A phenylalanine sits on a helix of our target, an HTH hxlR-type domain-containing protein from the TACK group, flanked by an arginine and a histidine. Around it lie a second helix and a proline-bearing loop, completing the site for a nanobody.

The target: MKRVLQEDEICLCALKGTIDLVARKWSLFVLNVIGNNERLRFHEIMDMLEGVSPTTLTETLDKLVTLGLIKRDSYLETPPRVEYSLTAQGSELRAAIHPLLMWAAKKDPAKGRDPGCPVFARVAICP

The starting nanobody: EVQLVESGGGVVQPGGSLRLSCVASRIDSKIEIIAWYRQTPGNQRDWLATIMRKDKTLYADSVKGRFTVSRDNAKNTVYLQMNSLRPEDTALYYCRDLELNYWGQGTLVTVSS

Co-folded model of the target and the binder:
Amino acid sequence: MKRVLQEDEICLCALKGTIDLVARKWSLFVLNVIGNNERLRFHEIMDMLEGVSPTTLTETLDKLVTLGLIKRDSYLETPPRVEYSLTAQGSELRAAIHPLLMWAAKKDPAKGRDPGCPVFARVAICP
Amino acid sequence: EVQLVESGGGVVQPGGSLRLSCVASRIDSKIEIIAWYRQTPGNQRDWLATIMRKDKTLYADSVKGRFTVSRDNAKNTVYLQMNSLRPEDTALYYCRDLELNYWGQGTLVTVSS
């Protein structure tokens, strides 16, 4: 007998991929750093995310690209370059996570308001 | 498009050594952050080692102490020195430019008696 979900119920098992993504610190940090700066190269992201290893950053970027949350643009120049930016879905996810980040900042206001932090959350301001 | 080319793979006995090379196909392409991966059939690619700017290196626990990554900037080449090879090191070995997201086509390493 299959269970019929109520209108206010969500099956968390079906959301496993997204839940695993948002549960990882570096996924949230990368998403917000790219969103704050519109377009970034790999080394720029790594420099802004103190303590991230190149391997962890690469895996995080790969997952975000595969899930359609960021895009990777290649430019065949001399020298060549690659840049990362948010997709529309990535922008939507960033906005959806913002209330969680605000809640977390309330629990530790001093740490959530460090003016020197290059990794901050910002929601697009609607006029 | 810039390609990376791996070389130096082959057949070696357990306990043996091999040195792999990774070079960019375009002479004007500077390789700055290079990682080595390996892949066995039916599995995803496993990270092994990374060499960064100023030759800072990182290693996976499975190869630490046996594998060494190094760079020759004059030749625009990164090396993976593999010592004390074991049968479980048999795989297709790839290099990847982490800045530009380039992959090589791979070089096969077989460790068997």
């Amino acid at each position: 007998m299959k269970r019929v979900l109520q209108e206010d119920e969500i099956c968390l098992c079906a959301l496993k991929g997204t839940i695993d993504l948002v549960a990882r610190k570096w996924s949230l940090f990368v998403l917000n750093v790219i969103g704050n700066n519109e377009r970034l190269r790999f080394h720029e992201i790594m420099d802004m995310l103190e303590g991230v290893s190149p391997t962890t950053l690469t895996e995080t970027l790969d997952k975000l690209v595969t899930l359609g949350l960021i895009k990777r643009d290649s430019y065949l120049e001399t020298p060549p370059r690659v840049e990362y930016s948010l997709t529309a879905q990535g922008s939507e996810l960033r906005a959806a996570i913002h209330p969680l980040l605000m809640w977390a900042a309330k629990k530790d206001p001093a740490k959530g308001r460090d003016p020197g932090c290059p990794v901050f959350a910002r929601v697009a301001i609607c006029p | 498009e810039v390609q990376l080319v791996e070389s130096g793979g082959g057949v070696v006995q357990p306990g043996g050594s091999l040195r792999l090379s990774c070079v960019a196909s375009r002479i004007d392409s500077k390789i700055e952050i290079i990682a080595w991966y390996r892949q066995t059939p039916g599995n995803q690619r496993d990270w092994l080692a990374t060499i960064m700017r100023k030759d800072k290196t990182l290693y996976a626990d499975s190869v630490k102490g046996r594998f060494t990554v190094s760079r020759d900037n004059a030749k625009n080449t990164v090396y993976l020195q593999m010592n004390s090879l074991r049968p479980e090191d048999t795989a297709l070995y790839y290099c990847r430019d982490l800045e530009l997201n380039y992959w090589g086509q791979g070089t096969l390493v077989t460790v068997s008696s």

Numbering runs sequentially along each chain, with no antibody scheme. All structures here are computed rather than measured, as is every verdict on whether a substitution strengthens, weakens or preserves binding.

At the start, the binder's Ile33 and Leu98 rest against that phenylalanine, Phe42. In the binder's CDR3 loop, Glu99 engages target Arg41 and His43, Arg96 pairs with target Asp62, and Leu100 lies along target Pro80, Arg81 and Val82.

## Design 1: D28K

What would you expect D28K, in CDR1, to do to binding, if anything? Probably nothing: the prediction is about the same. Binder Asp28 only grazes target Thr78, and lysine finds no lasting partner, so the reversed charge seems to have little to act on. The starting nanobody remains the running best.

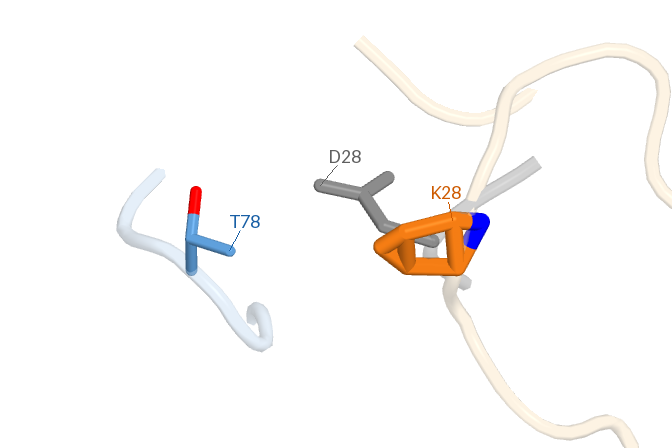
D28K beside target Thr78, with the old side chain gray, the new one orange and the target blue. Throughout, dashed lines are the polar contacts of just the one model drawn; the text follows the consensus of the predictions, so the two can differ.

## Design 2: D28I and Y102L

Do D28I and Y102L hurt binding? No, they are predicted to help. Binder Ile28 brushes target Pro79 and Pro80, while CDR3 position 102 gives up a faint touch on Pro80, and binder Thr50 loses its hydrogen bond to target Thr55. A nonpolar side chain may suit those proline rings, but the contacts are light and neither substitution is tested alone. Both carry forward.

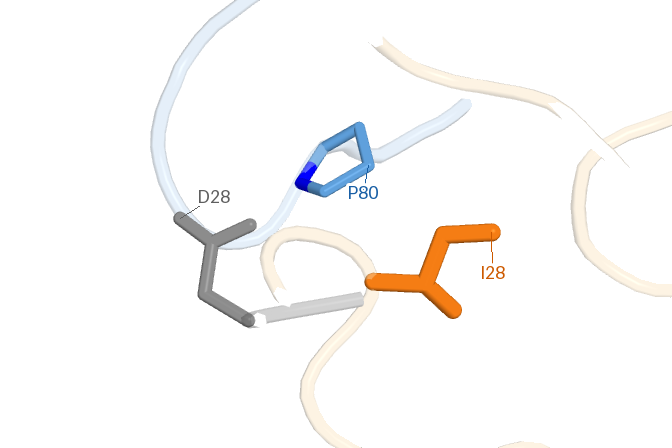
D28I near target Pro80, with the old binder laid onto the new pose.

## Design 3: E99Q

Is the E99Q variant worse at binding than the running best? Yes, it is predicted to be far worse. Binder Glu99 hydrogen-bonds to the backbone and side chain of target His43, whereas glutamine merely leans on neighbouring Phe42. The side chains are nearly the same size, which suggests that this spot needs the carboxylate, a charged and stronger hydrogen-bond acceptor. Glu99 stays.

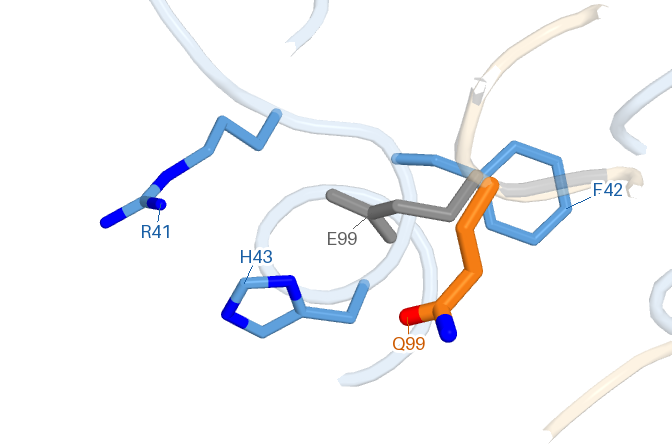
E99Q with target Arg41, Phe42 and His43.

## Design 4: I33F, L98A and L100R

What should I33F, L98A and L100R together do to binding? Probably weaken it greatly. The nanobody adopts a different pose: its residue 33 leaves target Phe42 and Met46 for the region around Leu76 and Pro80, and its shortened residue 98 leaves Phe42 and Pro54 for Pro80. Binder Arg100 now meets target Phe42 and Thr58. The original hydrophobic fit appears undone, and nothing is kept.

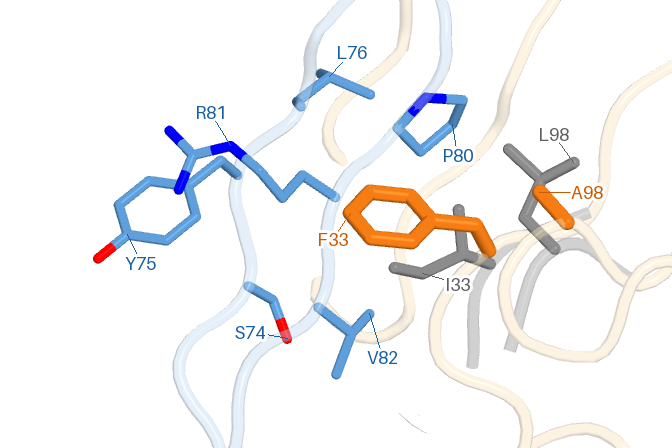
I33F and L98A near target Tyr75, Leu76 and Pro80, with the old binder laid onto the new pose.

## Design 5: S29V, R53H and E99H

Do S29V, R53H and E99H harm binding? Yes, severely, by the prediction. No reliable pose emerges, so we cannot read new contacts. Binder Ser29 and Arg53 have little hold on the target beforehand, making the loss of Glu99's bonds to target His43 the likeliest cause, though an unproven one. The running best stands.

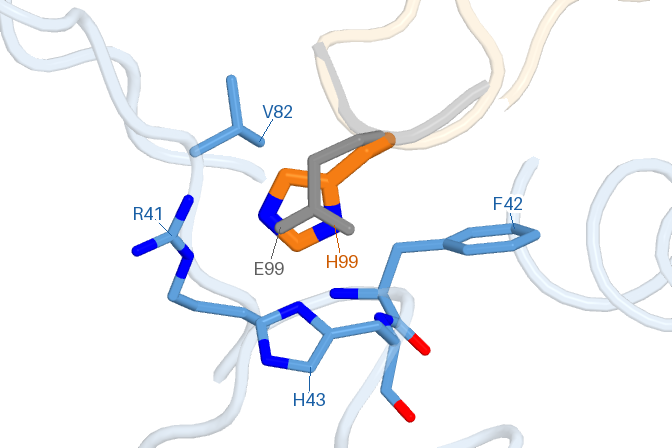
E99H near target Arg41, Phe42 and His43, with the variant laid onto the earlier pose.

## Design 6: I33M, R96Y and L100M

Is a variant with I33M, R96Y and L100M worse than the running best? No, it is predicted to bind better. Binder Arg96 forms a salt bridge with target Asp62 but sits near the target's positive Arg72; neutral tyrosine rests on Thr58 instead. Binder Met33 keeps target Phe42 and trades Met46 for His43, while binder Met100 adds target Val82. We cannot divide the credit from this design, and all three carry forward.

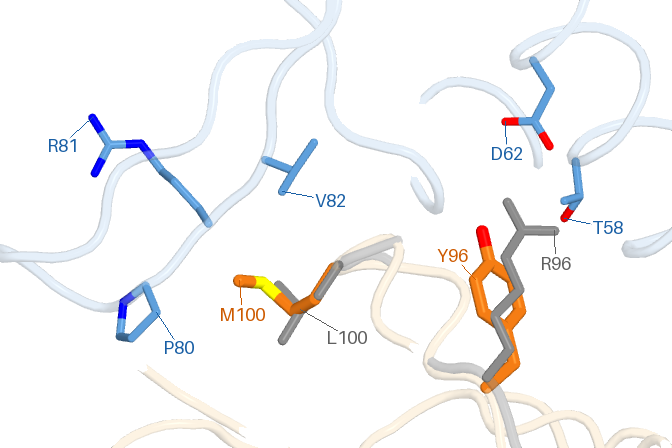
L100M and R96Y with target Thr58, Asp62, Pro80, Arg81 and Val82.

## Design 7: Y96R

What would you expect from the reversal Y96R? Binding probably weakens. Binder Arg96 regains its salt bridge with target Asp62, but returns to the neighbourhood of Arg72 and gives up the packing on Thr58. Repulsion and the cost of shedding water from a charge plausibly outweigh the bridge. This isolates an advantage for Tyr96, which stays.

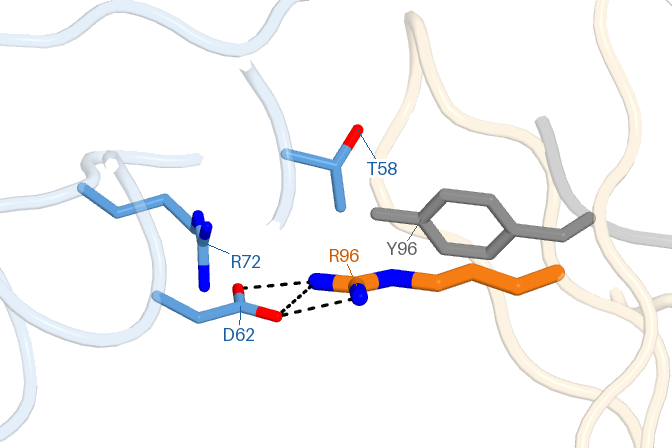
Y96R with target Thr58, Asp62 and Arg72.

## Design 8: I28Q and L58V

Do I28Q and L58V hurt binding? Yes, the computed loss is large. Binder residue 28, now polar, moves from target Pro80 to Thr78, and the shorter valine in CDR2 no longer holds target Pro54. Binder Met100 also slips off target Arg81 and Val82. Losing cover on either proline could matter, and neither substitution is kept.

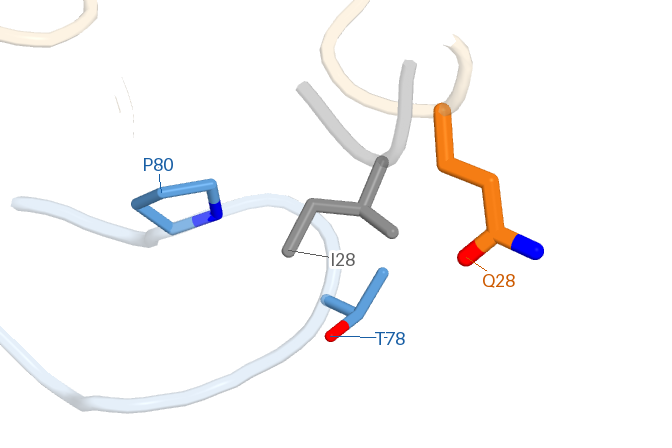
I28Q with target Thr78 and Pro80.

## Design 9: S29R, L98D and E99D

Does the S29R, L98D and E99D variant bind less well than the running best? Yes, far less well as modelled. The pose changes, and binder Asp98 pairs with target Arg41 instead of covering Phe42 and Pro54. Binder Asp99 loses glutamate's salt bridge and holds target His43 only backbone to backbone, while binder Arg29 finds no steady partner. A new charge pair apparently cannot repay these losses, so the design is dropped.

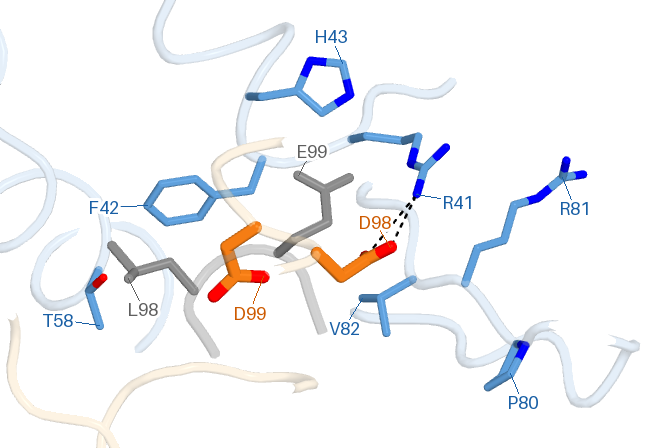
E99D and L98D with target residues including Arg41, Phe42 and His43.

## Design 10: R53K and L98F

How would you expect R53K and L98F to affect binding? They probably weaken it a great deal. In CDR2, Arg53 lies against target His43 and forms a salt bridge with Asp47; lysine keeps the charge but only skims His43. Binder Phe98 retains leucine's partners and adds target Thr58, yet binder Met100 loses target Arg81 and Val82. The lost bridge or the bulkier ring could be responsible. Both are discarded.

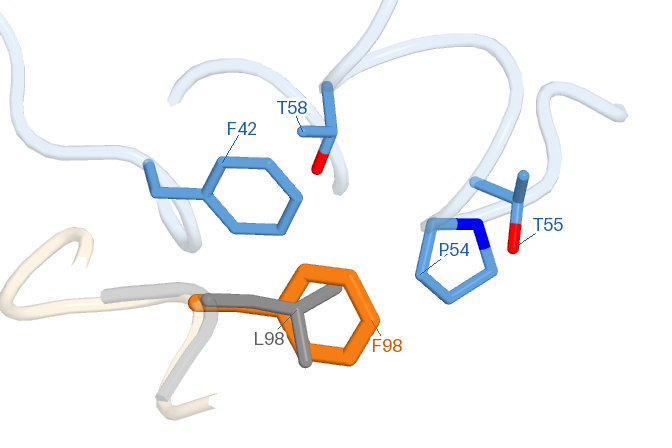
L98F with target Phe42, Pro54, Thr55 and Thr58.

## Design 11: L58M

Does L58M hurt binding? No, predicted binding is essentially unchanged. Methionine at binder position 58 rests on target Pro54 just as leucine does, so either nonpolar chain seems long enough for the job. The running best keeps leucine.

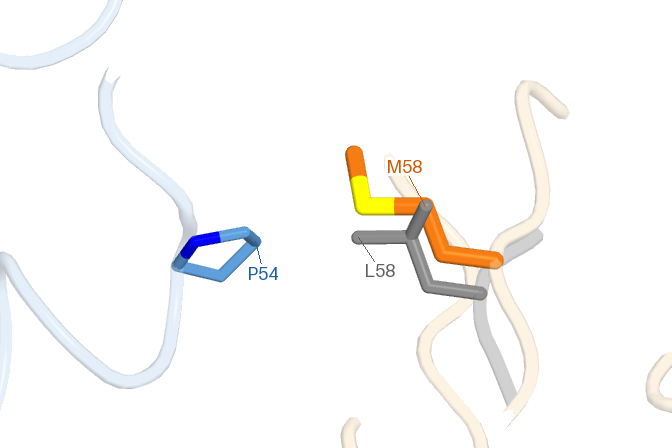
L58M beside target Pro54.

## Design 12: M33N, R53H and L98V

Is the M33N, R53H and L98V variant a worse binder? Yes, it is computed to be far worse, with no trustworthy pose. In the running best, Met33 and Leu98 both cover target Phe42, and binder Arg53 pairs with target Asp47. Smaller or more polar replacements could thin that cover, and mostly neutral histidine is a poor salt-bridge partner. None carries forward.

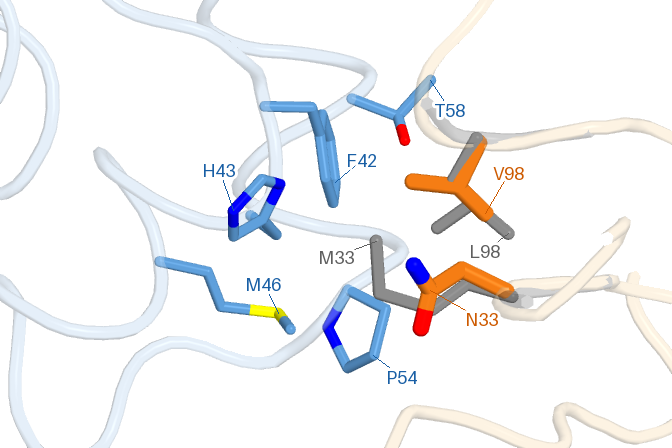
L98V and M33N near target Phe42, His43 and Pro54, with the variant laid onto the earlier pose.

## Design 13: I28K, Y96V and L98M

What might I28K, Y96V and L98M do to binding? Probably weaken it sharply. They replace the binder's contacts with target Pro80, with Thr58, and with Phe42 and Pro54, respectively. Disturbing so much packing at once may be too costly, but the pose is too uncertain to locate the fault. The running best is unchanged.

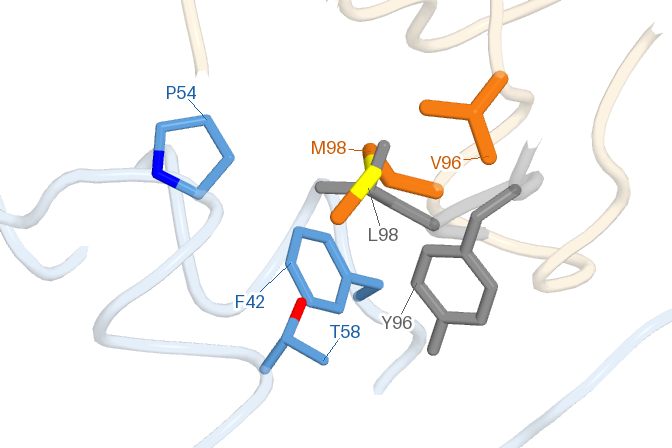
L98M and Y96V with target Phe42, Pro54 and Thr58.

## Design 14: M33Y

Does M33Y impair binding? Yes, heavily, according to the prediction. Binder Tyr33 keeps target Phe42 and His43 and reaches Met46 and Pro54 too, while binder Met52 loses its contact with Met46. Perhaps the rigid ring crowds a space that flexible methionine fits, though the contacts alone do not explain so large a drop. Met33 stays.

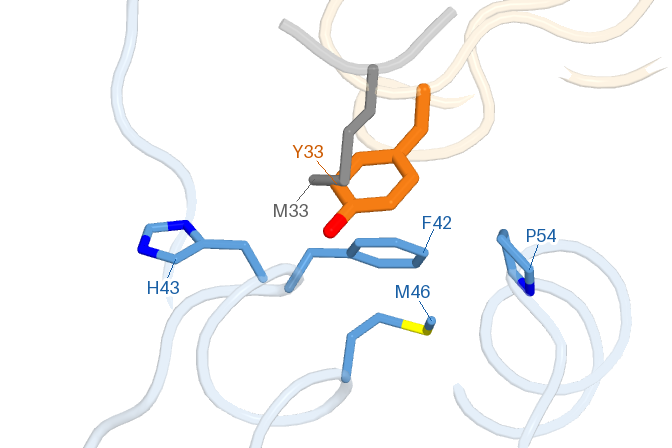
M33Y with target Phe42, His43, Met46 and Pro54.

## Design 15: M100L

Is the M100L variant worse at binding than the running best? No, it is predicted to be better. Restored binder Leu100 holds target Pro80 and Arg81 but releases Val82, and the binder's framework Val2 settles onto Pro80. The more compact, less flexible leucine may fit this loop more easily. Design 6 may thus have improved despite its Met100. Leu100 carries forward.

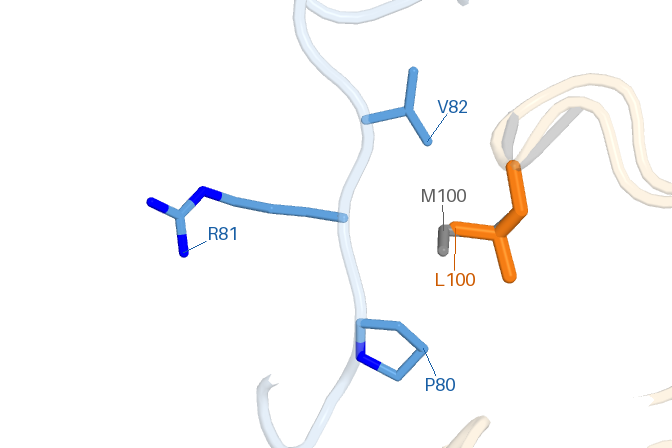
M100L with target Pro80, Arg81 and Val82.

## Design 16: M52L, L58F and L98I

What do you expect M52L, L58F and L98I to do, if anything? They probably weaken binding. Binder residue 52 still touches target Met46 and Pro54, and binder residue 58 still touches Pro54. Binder Ile98, however, keeps target Phe42 without Pro54, and binder Tyr96 loses target Thr58. Branching nearer the backbone may unsettle CDR3, although L98I is not isolated. The design is set aside.

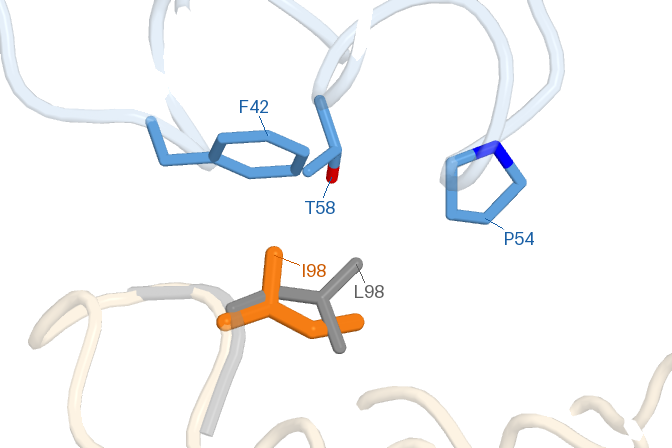
L98I with target Phe42, Pro54 and Thr58.

## Design 17: L58M with Leu100

Does L58M hurt now that the binder carries Leu100? No, modelled binding is again about the same. The contact with target Pro54 persists, and a gained contact between binder Trp47 and target Thr55 brings no evident benefit. Leu58 remains.

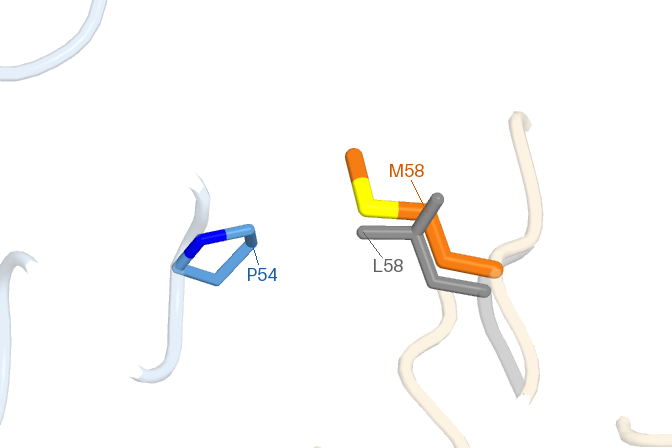
L58M next to target Pro54.

## Design 18: Y96W

Is the Y96W variant worse than the running best? Yes, its predicted binding is far worse. Both rings at binder position 96 lie against target Thr58, so the contacts do not explain the result. Tryptophan may be too bulky, or tyrosine's hydroxyl may suit the polar surroundings. Tyr96 is retained.

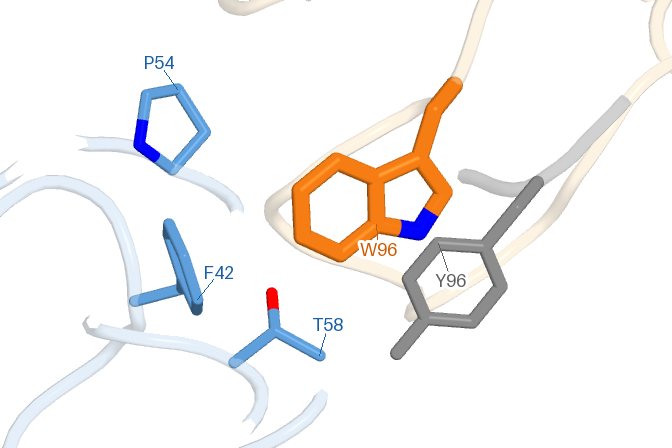
Y96W with target Phe42, Pro54 and Thr58.

## Design 19: I31M, M33Y and N101D

What would you expect of I31M, M33Y and N101D? Probably much weaker binding, and no dependable pose is found. Binder Ile31 has no lasting contact to lose, and binder Asn101 rests on target Arg72, which an aspartate might attract. M33Y fares badly alone and could suffice to explain this outcome, leaving the other two unjudged. None is kept.

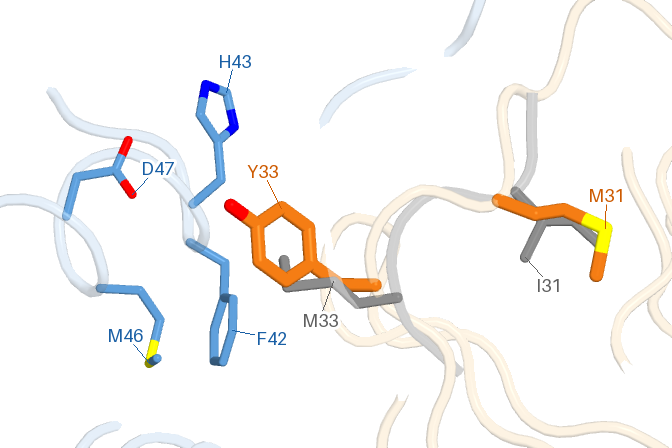
M33Y and I31M with target Phe42, His43, Met46 and Asp47.

## What this target wants

The overall best is design 15, predicted to bind far better than the start. It carries D28I, I33M, R96Y and Y102L.

Its sequence: EVQLVESGGGVVQPGGSLRLSCVASRIISKIEMIAWYRQTPGNQRDWLATIMRKDKTLYADSVKGRFTVSRDNAKNTVYLQMNSLRPEDTALYYCYDLELNLWGQGTLVTVSS

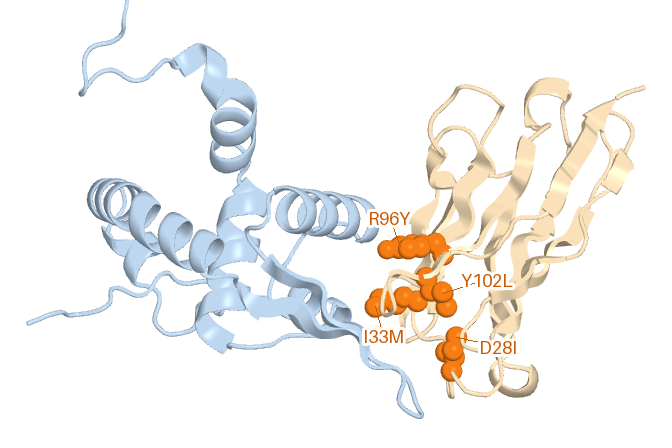
The final complex, with the target pale blue, the binder pale orange and side chains that differ from the start as orange spheres.

The predictions favor moderately sized nonpolar side chains over target Phe42, Met46 and Pro54, supplied by binder Met33, Met52, Leu58 and Leu98. Position 58 accepts methionine equally well. Every design replacing Leu98 fares worse, though always alongside other substitutions. At the target's Pro80 loop, they favor leucine over methionine at binder position 100, and apparently a nonpolar residue such as isoleucine at 28.

Among polar contacts, they favor binder Glu99 against target Arg41 and His43, with less direct support for binder Arg53 against target Asp47. At binder position 96, tyrosine on target Thr58 does better than arginine, whose salt bridge comes with a like charge nearby.

The predictions counsel against neutralizing the binder's Glu99, enlarging its Met33 to tyrosine or its Tyr96 to tryptophan, and stripping nonpolar cover from target Phe42. On this surface, a side chain's fit appears to matter more than how much it touches.